# Side-chain chemistry of a nanobody against a Lachnoclostridium metal-dependent regulator

A helical surface that mixes exposed hydrocarbon with amides, hydroxyls and charges poses an awkward chemical problem: a binder must cover the nonpolar patches while compensating polar groups for the water they lose. The site examined here, on a metal-dependent transcriptional regulator from Lachnoclostridium, was such a surface. Substitutions were made in a nanobody, and each variant was compared with the best design so far, termed the working design. All structures and binding outcomes were predicted, not measured.

Target sequence: MEDYLEAIYCLQLQTGQVHSIDVAEYLKVSKPSVSGAMKALREKKLVVKEEDGVLHLTEEGKKLAEAVYEKHVFFQRMFTKLGVDEQVAGRDACLVEHAVSDEVFEKLKEKYSHVLENEDQ

Starting nanobody: QVQLQESGGGLVQAGGSLRLSCAASGRTLYINIMGWYRQAPGKERELVATIPYFLYPVYADSVRGRFTIARDNAKNTVYLQMNSLNPEDTAVYYCNAKTIGSTTPETYSYWGQGTQVTVSS

In silico complex, binder last:
Amino acid sequence: MEDYLEAIYCLQLQTGQVHSIDVAEYLKVSKPSVSGAMKALREKKLVVKEEDGVLHLTEEGKKLAEAVYEKHVFFQRMFTKLGVDEQVAGRDACLVEHAVSDEVFEKLKEKYSHVLENEDQ
Amino acid sequence: QVQLQESGGGLVQAGGSLRLSCAASGRTLYINIMGWYRQAPGKERELVATIPYFLYPVYADSVRGRFTIARDNAKNTVYLQMNSLNPEDTAVYYCNAKTIGSTTPETYSYWGQGTQVTVSS
């Protein structure tokens, strides 16, 4: 479910308008799979579908998508800074982003964000 | 809080190639989407290609198959490889970065100064 929220979030920022077919092409999944996921996300009030078929994240859906995306970026940069191969870093970041609570993540950001930004030196 | 430095523009004959670069500095941890837009004289600025940190790129239909966007996350740099250039590609090309505000619901957008690409027939 979070993968679909991230996809809608990123597509909206990249193109502005998002339909179910755009999500299917982006994630390389079937239209029935997208339809099932959108129904579940609408039931949880994370996504709204307009009359013209345009998908929008609700405020709650956007917060969730942003939170998961931010965790991914943080952990992928951390692993890359440690010298981990980019492919492995991305894979493991994807797993960790779902496992870490918001409380723990906020503490990690407070303590270590400046270290990650200094790698440009 | 994000600075963008573009390079690689210039004059090229039709059918030729150019590679644009855009390096981001400052608060780069929060950059979600990087990409390229272009503006020809008398036209509105239009999307060329965008790429998120770890998801897939999006291209304008007019450049699909000819242009390739790539992102080097370790260098906070995005590249645009432009092949099979034609005179209609003549424009000022602007680098763009969109951030996620961890404390605000709105996405902030940062722009470079632009680099001129001129394709002669």

In the starting model, the nanobody's first binding loop, CDR1, lay against target Tyr69, Arg77 and Glu117. CDR2 stretched from target Gln14 and Tyr26 to the helix bearing His72 and Val73, while CDR3 reached target Tyr69.

## 1. L55W/Y56H

The first variant altered neighbouring CDR2 residues. Leu55 had rested against target Cys10 and Tyr26, while Tyr56 touched target Tyr26 and made backbone hydrogen bonds with it and Gln14. By the model, the variant was less likely to bind, and the starting design was kept.

No reliable placement emerged, so contacts could not explain the result. A bulky indole may have crowded the site, or the smaller, more polar histidine may have covered target Tyr26 less well.

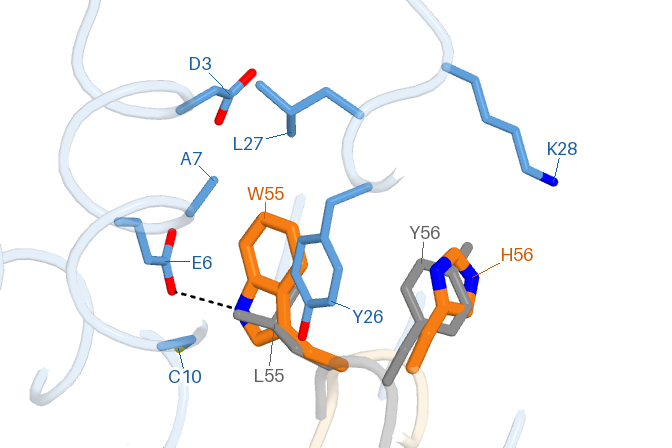
L55W/Y56H near target Cys10 and Tyr26, with old side chains in gray, new ones in orange and target residues in blue. In every panel, a dashed line is a polar contact in that particular model; the discussion ignores those that don't recur across predictions.

## 2. T50V/F54E

In CDR2, Thr50 had touched target Gln14, and Phe54 had sat among target Glu6, Tyr69, His72 and Val73. Their replacement by valine and glutamate made binding far less likely in the model, and neither was retained.

This complex was also too uncertain to assign contacts. Exchanging an aromatic ring for a carboxylate near target Glu6 plausibly cost packing and introduced repulsion, although an effect of T50V could not be excluded.

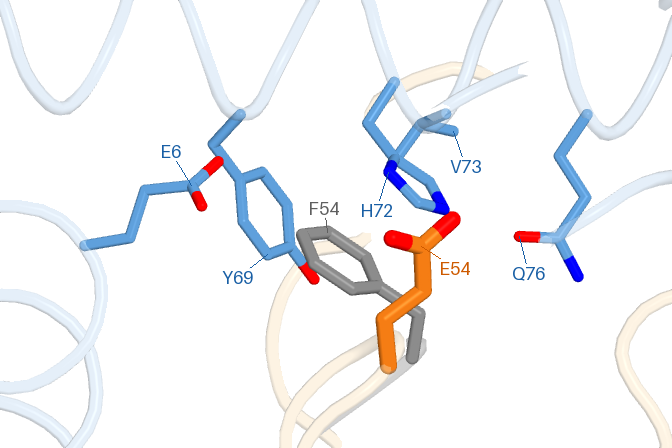
F54E, with the variant superimposed on the earlier pose, among target Glu6, Tyr69, His72, Val73 and Gln76.

## 3. P52N

Pro52 of CDR2, which had leaned against target Gln14, became asparagine. The model judged this variant far more likely to bind, and it became the working design.

Asn52 formed hydrogen bonds with target Gln14 and Tyr26. Nearby, nanobody Phe54 gained contact with target Cys10 and Gln76, and nanobody Tyr56 with target Leu11. Backbone hydrogen bonds between CDR1 and target Arg77 and Tyr69 were lost, as was the packing of nanobody Thr50. Unlike proline, asparagine has a side chain that both donates and accepts hydrogen bonds, which probably suited the target's adjacent amide and hydroxyl.

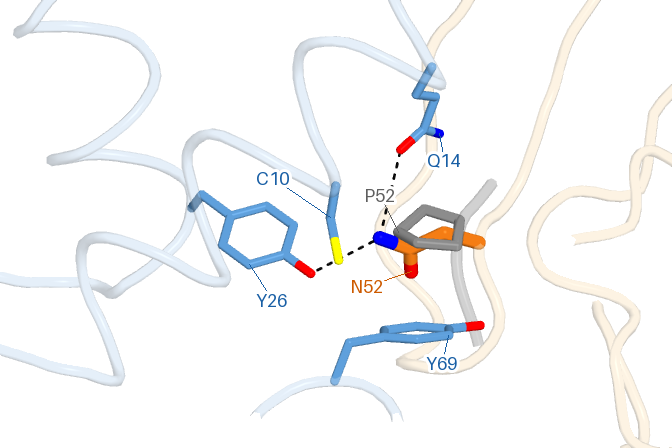
P52N beside target Cys10, Gln14, Tyr26 and Tyr69.

## 4. Y30S/S102L

Serine replaced Tyr30 in CDR1, and leucine replaced Ser102 in CDR3; neither original residue had held a persistent target contact. The predicted likelihood of binding was essentially unchanged, so the working design stood.

Ser30 only grazed target Arg77, and Leu102 brushed target Glu70, Arg77 and Glu117. Nanobody Leu29 gained a backbone hydrogen bond with target Arg77. Both substituted positions seemed too peripheral in this pose to matter much, though opposing effects could have cancelled.

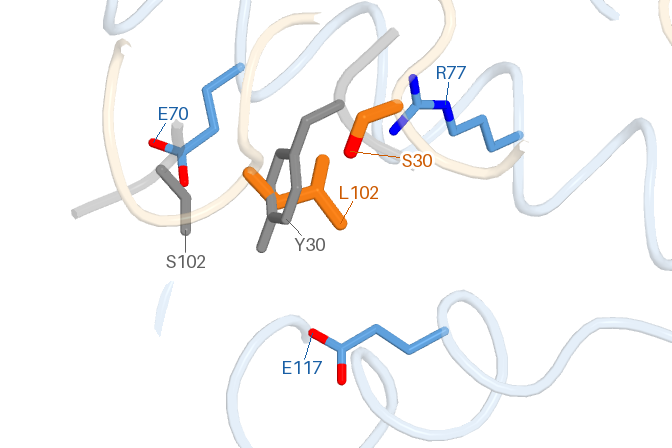
Y30S/S102L with target Glu70, Arg77 and Glu117.

## 5. I33L/I51M

Ile33 of CDR1, which lay across target Leu13 and Gln14, became leucine, while Ile51 of CDR2, which scarcely reached that glutamine, became methionine. This variant was about as likely to bind, by the model, and was set aside.

Leu33 kept target Gln14 but lost Leu13, and Met51 remained marginal. Preserving hydrophobic character was apparently sufficient for this pair.

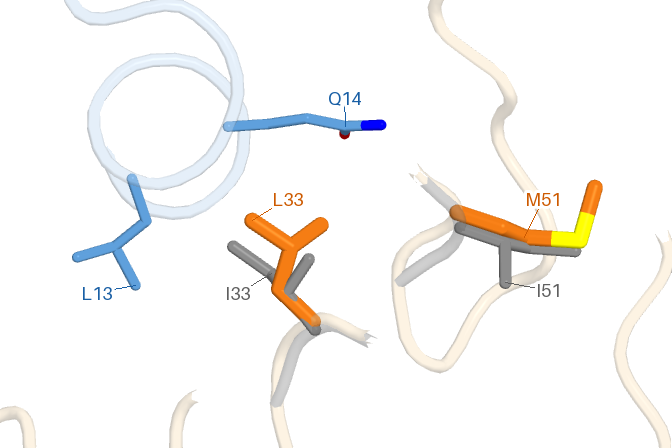
I33L/I51M next to target Leu13 and Gln14.

## 6. I100L

In the working design, Ile100 of CDR3 contacted target Tyr9, Leu13 and Tyr69. Exchanging it for its isomer leucine left binding about equally likely in the model, and the substitution was not carried forward.

Leu100 retained only target Tyr69, while nanobody Leu29 gained contact with target Leu116. The position appeared to tolerate either branching pattern, perhaps because both covered the tyrosine.

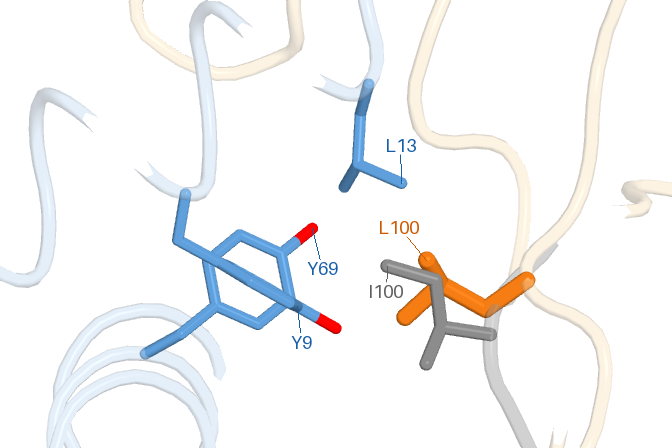
I100L with target Tyr9, Leu13 and Tyr69.

## 7. Y53L/S102L

Leucine replaced both Tyr53 of CDR2, which had covered target Val73, Gln76 and Arg77, and Ser102 of CDR3, which had no stable partner. The resulting nanobody was more likely to bind, according to the model, and both substitutions entered the working design.

Leu53 lay against target Val73 and Arg77, while Leu102 just reached target Glu70. In CDR1, Ile31 gained a backbone hydrogen bond with target Arg77 and Leu29 met target Leu116, although Asn32 lost its packing against target Tyr69. The smaller residue at position 53 may have let CDR1 settle around the arginine. S102L had brought no gain alongside Y30S, which pointed toward Y53L, but neither substitution was tested alone.

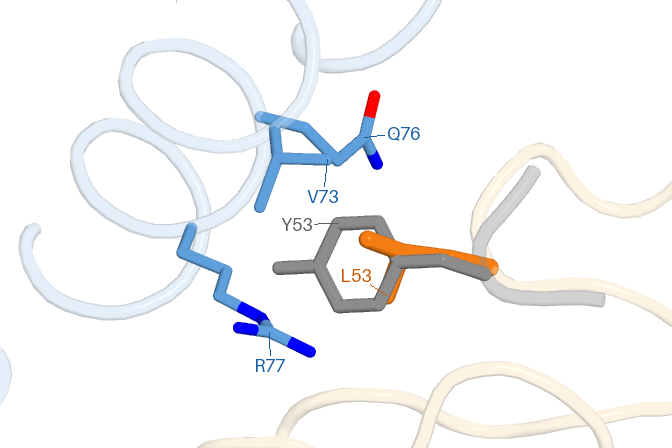
Y53L against target Val73, Gln76 and Arg77.

## 8. L29E/F54Q

Leu29 of CDR1 had contacted target Leu116 and Glu117 and made a backbone hydrogen bond with Arg77. Phe54 of CDR2 had been surrounded by target Cys10, Tyr69, His72, Val73 and Gln76. With glutamate and glutamine in their places, the model found binding less likely, and the variant was dropped.

Glu29 lost target Leu116 but remained against the like-charged Glu117. Gln54 hydrogen-bonded with target Tyr26 and His72 but packed only against the histidine, and nanobody Gly26 gained a backbone hydrogen bond with target Asn118. The added polar interactions apparently did not repay the loss of nonpolar contact.

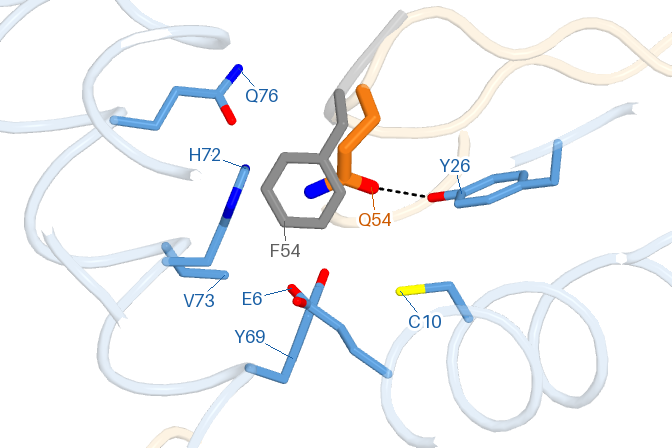
F54Q among target Cys10, Tyr26, Tyr69, His72, Val73 and Gln76.

## 9. N52T/Y56F

Within CDR2, threonine replaced Asn52, the hydrogen-bonding partner of target Gln14 and Tyr26, and phenylalanine replaced Tyr56, which rested on target Leu11 and Tyr26. Binding became far less likely by the model, so the working design was unchanged.

Phe56 reproduced the tyrosine's contacts, including a backbone hydrogen bond with target Gln14. Thr52 still touched that glutamine but made no hydrogen bonds with the target. Its shorter, branched side chain was therefore the likelier cause, although the paired substitution left this unproven.

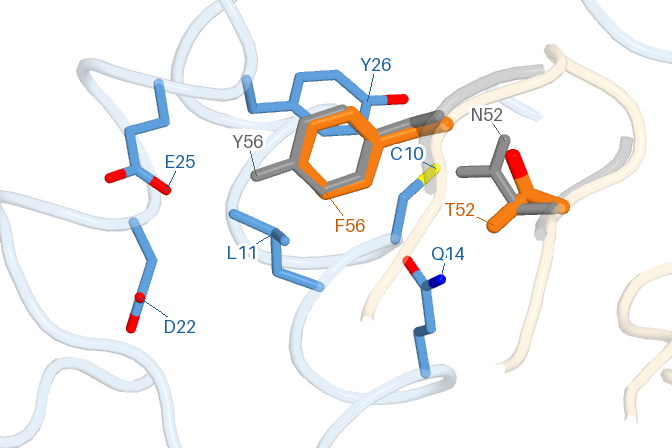
N52T/Y56F near target Leu11, Gln14 and Tyr26.

## 10. L29Y/G101S

Leu29 of CDR1, lying against target Leu116 and Glu117, became tyrosine, and Gly101 of CDR3, which had no consistent contact, became serine. The model rated the variant more likely to bind, and it was adopted as the working design.

Tyr29 preserved the leucine's interactions and also spread over target Val73 and Arg77. Elsewhere in CDR1, Thr28 recovered its backbone hydrogen bond with target Arg77, Tyr30 lay against target Glu117, and Asn32 again packed against target Tyr69. Ser101 found no lasting partner. A broad ring bridging separate nonpolar patches was a reasonable explanation, though serine might have helped indirectly by restricting CDR3.

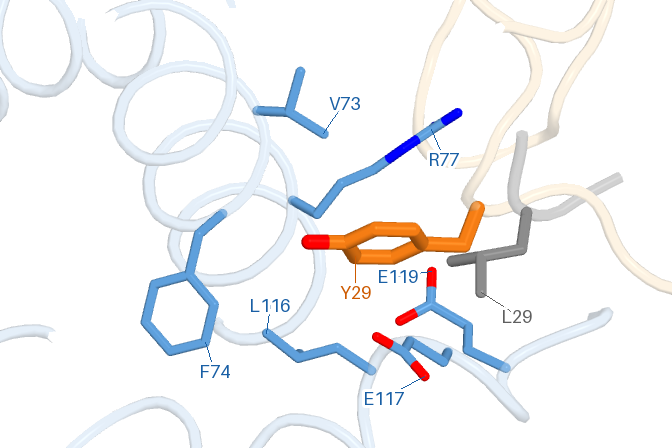
L29Y with target Val73, Phe74, Arg77, Leu116 and Glu117.

## 11. G26Q

Glutamine was introduced at Gly26 of CDR1, which had only skimmed target Glu119 and Asp120. This lowered the predicted likelihood of binding, and glycine was retained.

Gln26 made contact with target Glu119, but the loop lost the hydrogen bonds from Thr28 to target Arg77 and from Tyr30 to target Glu117. Nanobody Tyr29 also left target Val73. Glycine permits backbone angles that other residues resist, so its replacement may have disturbed the shape of CDR1.

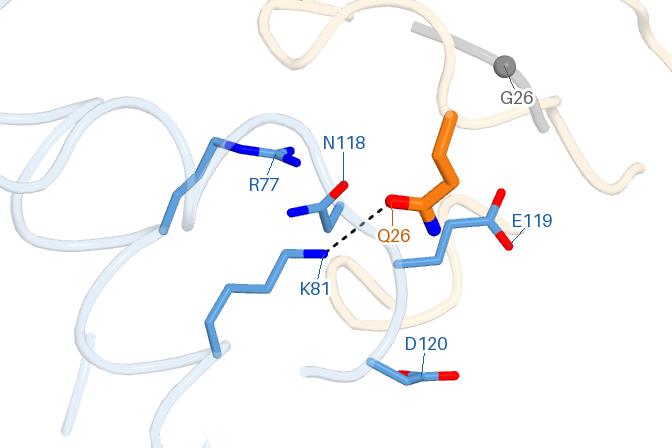
G26Q near target Arg77, Asn118, Glu119 and Asp120.

## 12. Y29I/I31T

In CDR1, Tyr29 had spanned target Val73, Arg77, Leu116 and Glu117, and both it and nanobody Ile31 had made backbone hydrogen bonds with the arginine. The variant carrying isoleucine and threonine was far less likely to bind in the model and was discarded.

Ile29 had no persistent contact, and Thr31 bonded with target Asn118 instead. Nanobody Tyr30 shifted from target Glu117 to Arg77, nanobody Thr28 lost its backbone hydrogen bond, and nanobody Leu53 gained interactions with target Tyr69 and Gln76. This suggested a costly rearrangement around the arginine, to which either substitution could have contributed.

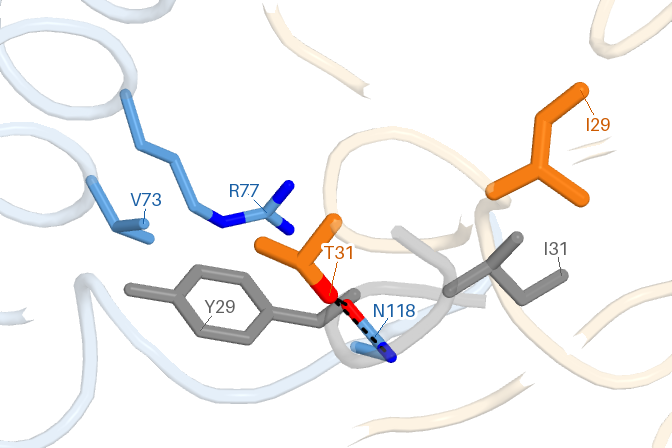
Y29I/I31T, with the earlier nanobody superimposed on the new pose, beside target Val73, Arg77 and Asn118.

## 13. Y29F/F54Y

A hydroxyl was removed from nanobody Tyr29, which covered target Val73, Arg77, Leu116 and Glu117, and added to nanobody Phe54, which sat among target Cys10, Tyr69, His72 and Gln76. By the model, binding was far less likely, and neither substitution was kept.

Phe29 preserved the tyrosine's contacts. Tyr54 hydrogen-bonded with target Glu6 and reached Cys94 but left Gln76, while nanobody Asn32 lost its packing against target Tyr69. These changes did not readily explain so large a decline. Burying the new hydroxyl may have been costly, but a role for the removed one remained possible.

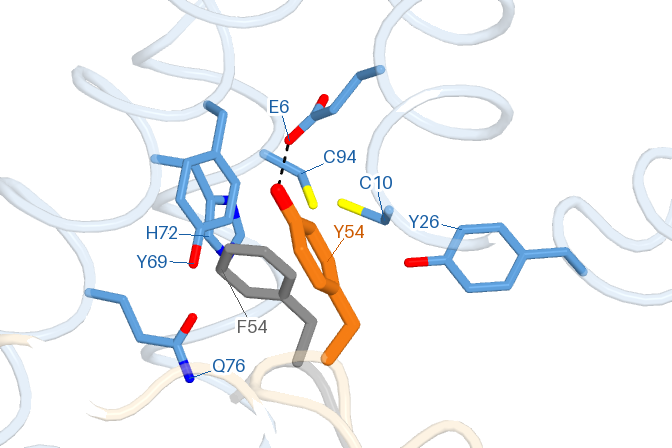
F54Y among target Glu6, Cys10, Tyr69, His72, Gln76 and Cys94.

## 14. G26H

Gly26 of CDR1, at the fringe of target Glu119 and Asp120, was changed to histidine. The model considered the variant less likely to bind, leaving the working design in place.

His26 merely brushed target Asn118. Nanobody Tyr30 exchanged its interactions with target Glu117 for contact with Val73, which nanobody Tyr29 lost. As with glutamine, adding a side chain here seemed to unsettle residues further along the loop.

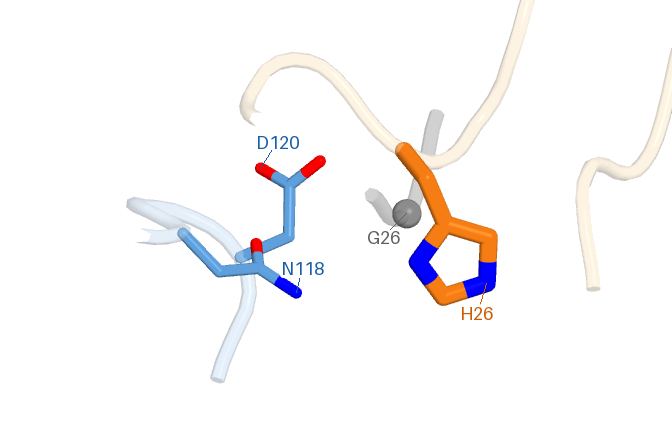
G26H beside target Asn118 and Asp120.

## 15. N52F

Phenylalanine replaced Asn52 of CDR2, which had hydrogen-bonded with target Gln14 and Tyr26. The variant was predicted to be far less likely to bind, and asparagine stayed.

Phe52 touched target Cys10, Leu13, Gln14 and Tyr69 but supplied no hydrogen bonds, and nanobody Tyr29, Tyr30 and Asn32 each lost packing. Taken with proline and threonine, this result suggested that the position depended on well-placed polar groups, for which broader nonpolar contact was no substitute.

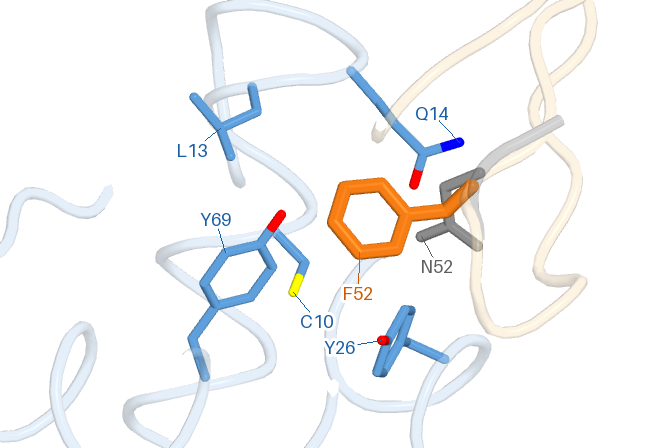
N52F with target Cys10, Leu13, Gln14, Tyr26 and Tyr69.

## The final design and the preferences of the site

The best design carried L29Y/P52N/Y53L/G101S/S102L. By the model it was far more likely to bind than the starting nanobody, and its interface was predicted with confidence.

Final nanobody: QVQLQESGGGLVQAGGSLRLSCAASGRTYYINIMGWYRQAPGKERELVATINLFLYPVYADSVRGRFTIARDNAKNTVYLQMNSLNPEDTAVYYCNAKTISLTTPETYSYWGQGTQVTVSS

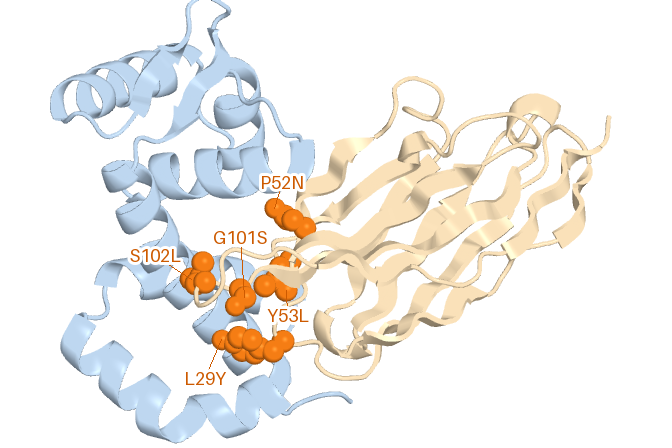
The whole final complex, with the target in pale blue, the nanobody in pale orange and side chains that differ from the start as orange spheres.

The predictions favored an interface carried mainly by CDR2 and CDR1. The clearest preference was for asparagine at nanobody position 52, bonded with target Gln14 and Tyr26. Evidence from paired substitutions supported phenylalanine at 54 against target Cys10, Tyr69 and His72, leucine at 53 over target Val73 and Arg77, and tyrosine at 29 reaching from those residues to target Leu116 and Glu117. Glycine at nanobody position 26 appeared to preserve a loop that held target Arg77 through backbone hydrogen bonds. Nanobody positions 33 and 100 accepted either isoleucine or leucine, and Leu102 ultimately lay against target Glu66, Tyr69 and Glu70, although its own contribution was unresolved.

The predictions disfavored glutamine or histidine at nanobody position 26 and every tested alternative to asparagine at 52. With less certainty about the individual causes, they also argued against charged or polar groups at 54, even an added hydroxyl, and against acidic or smaller side chains at 29. New contacts were generally not worth gaining when they displaced the existing hydrogen bonds and aromatic packing.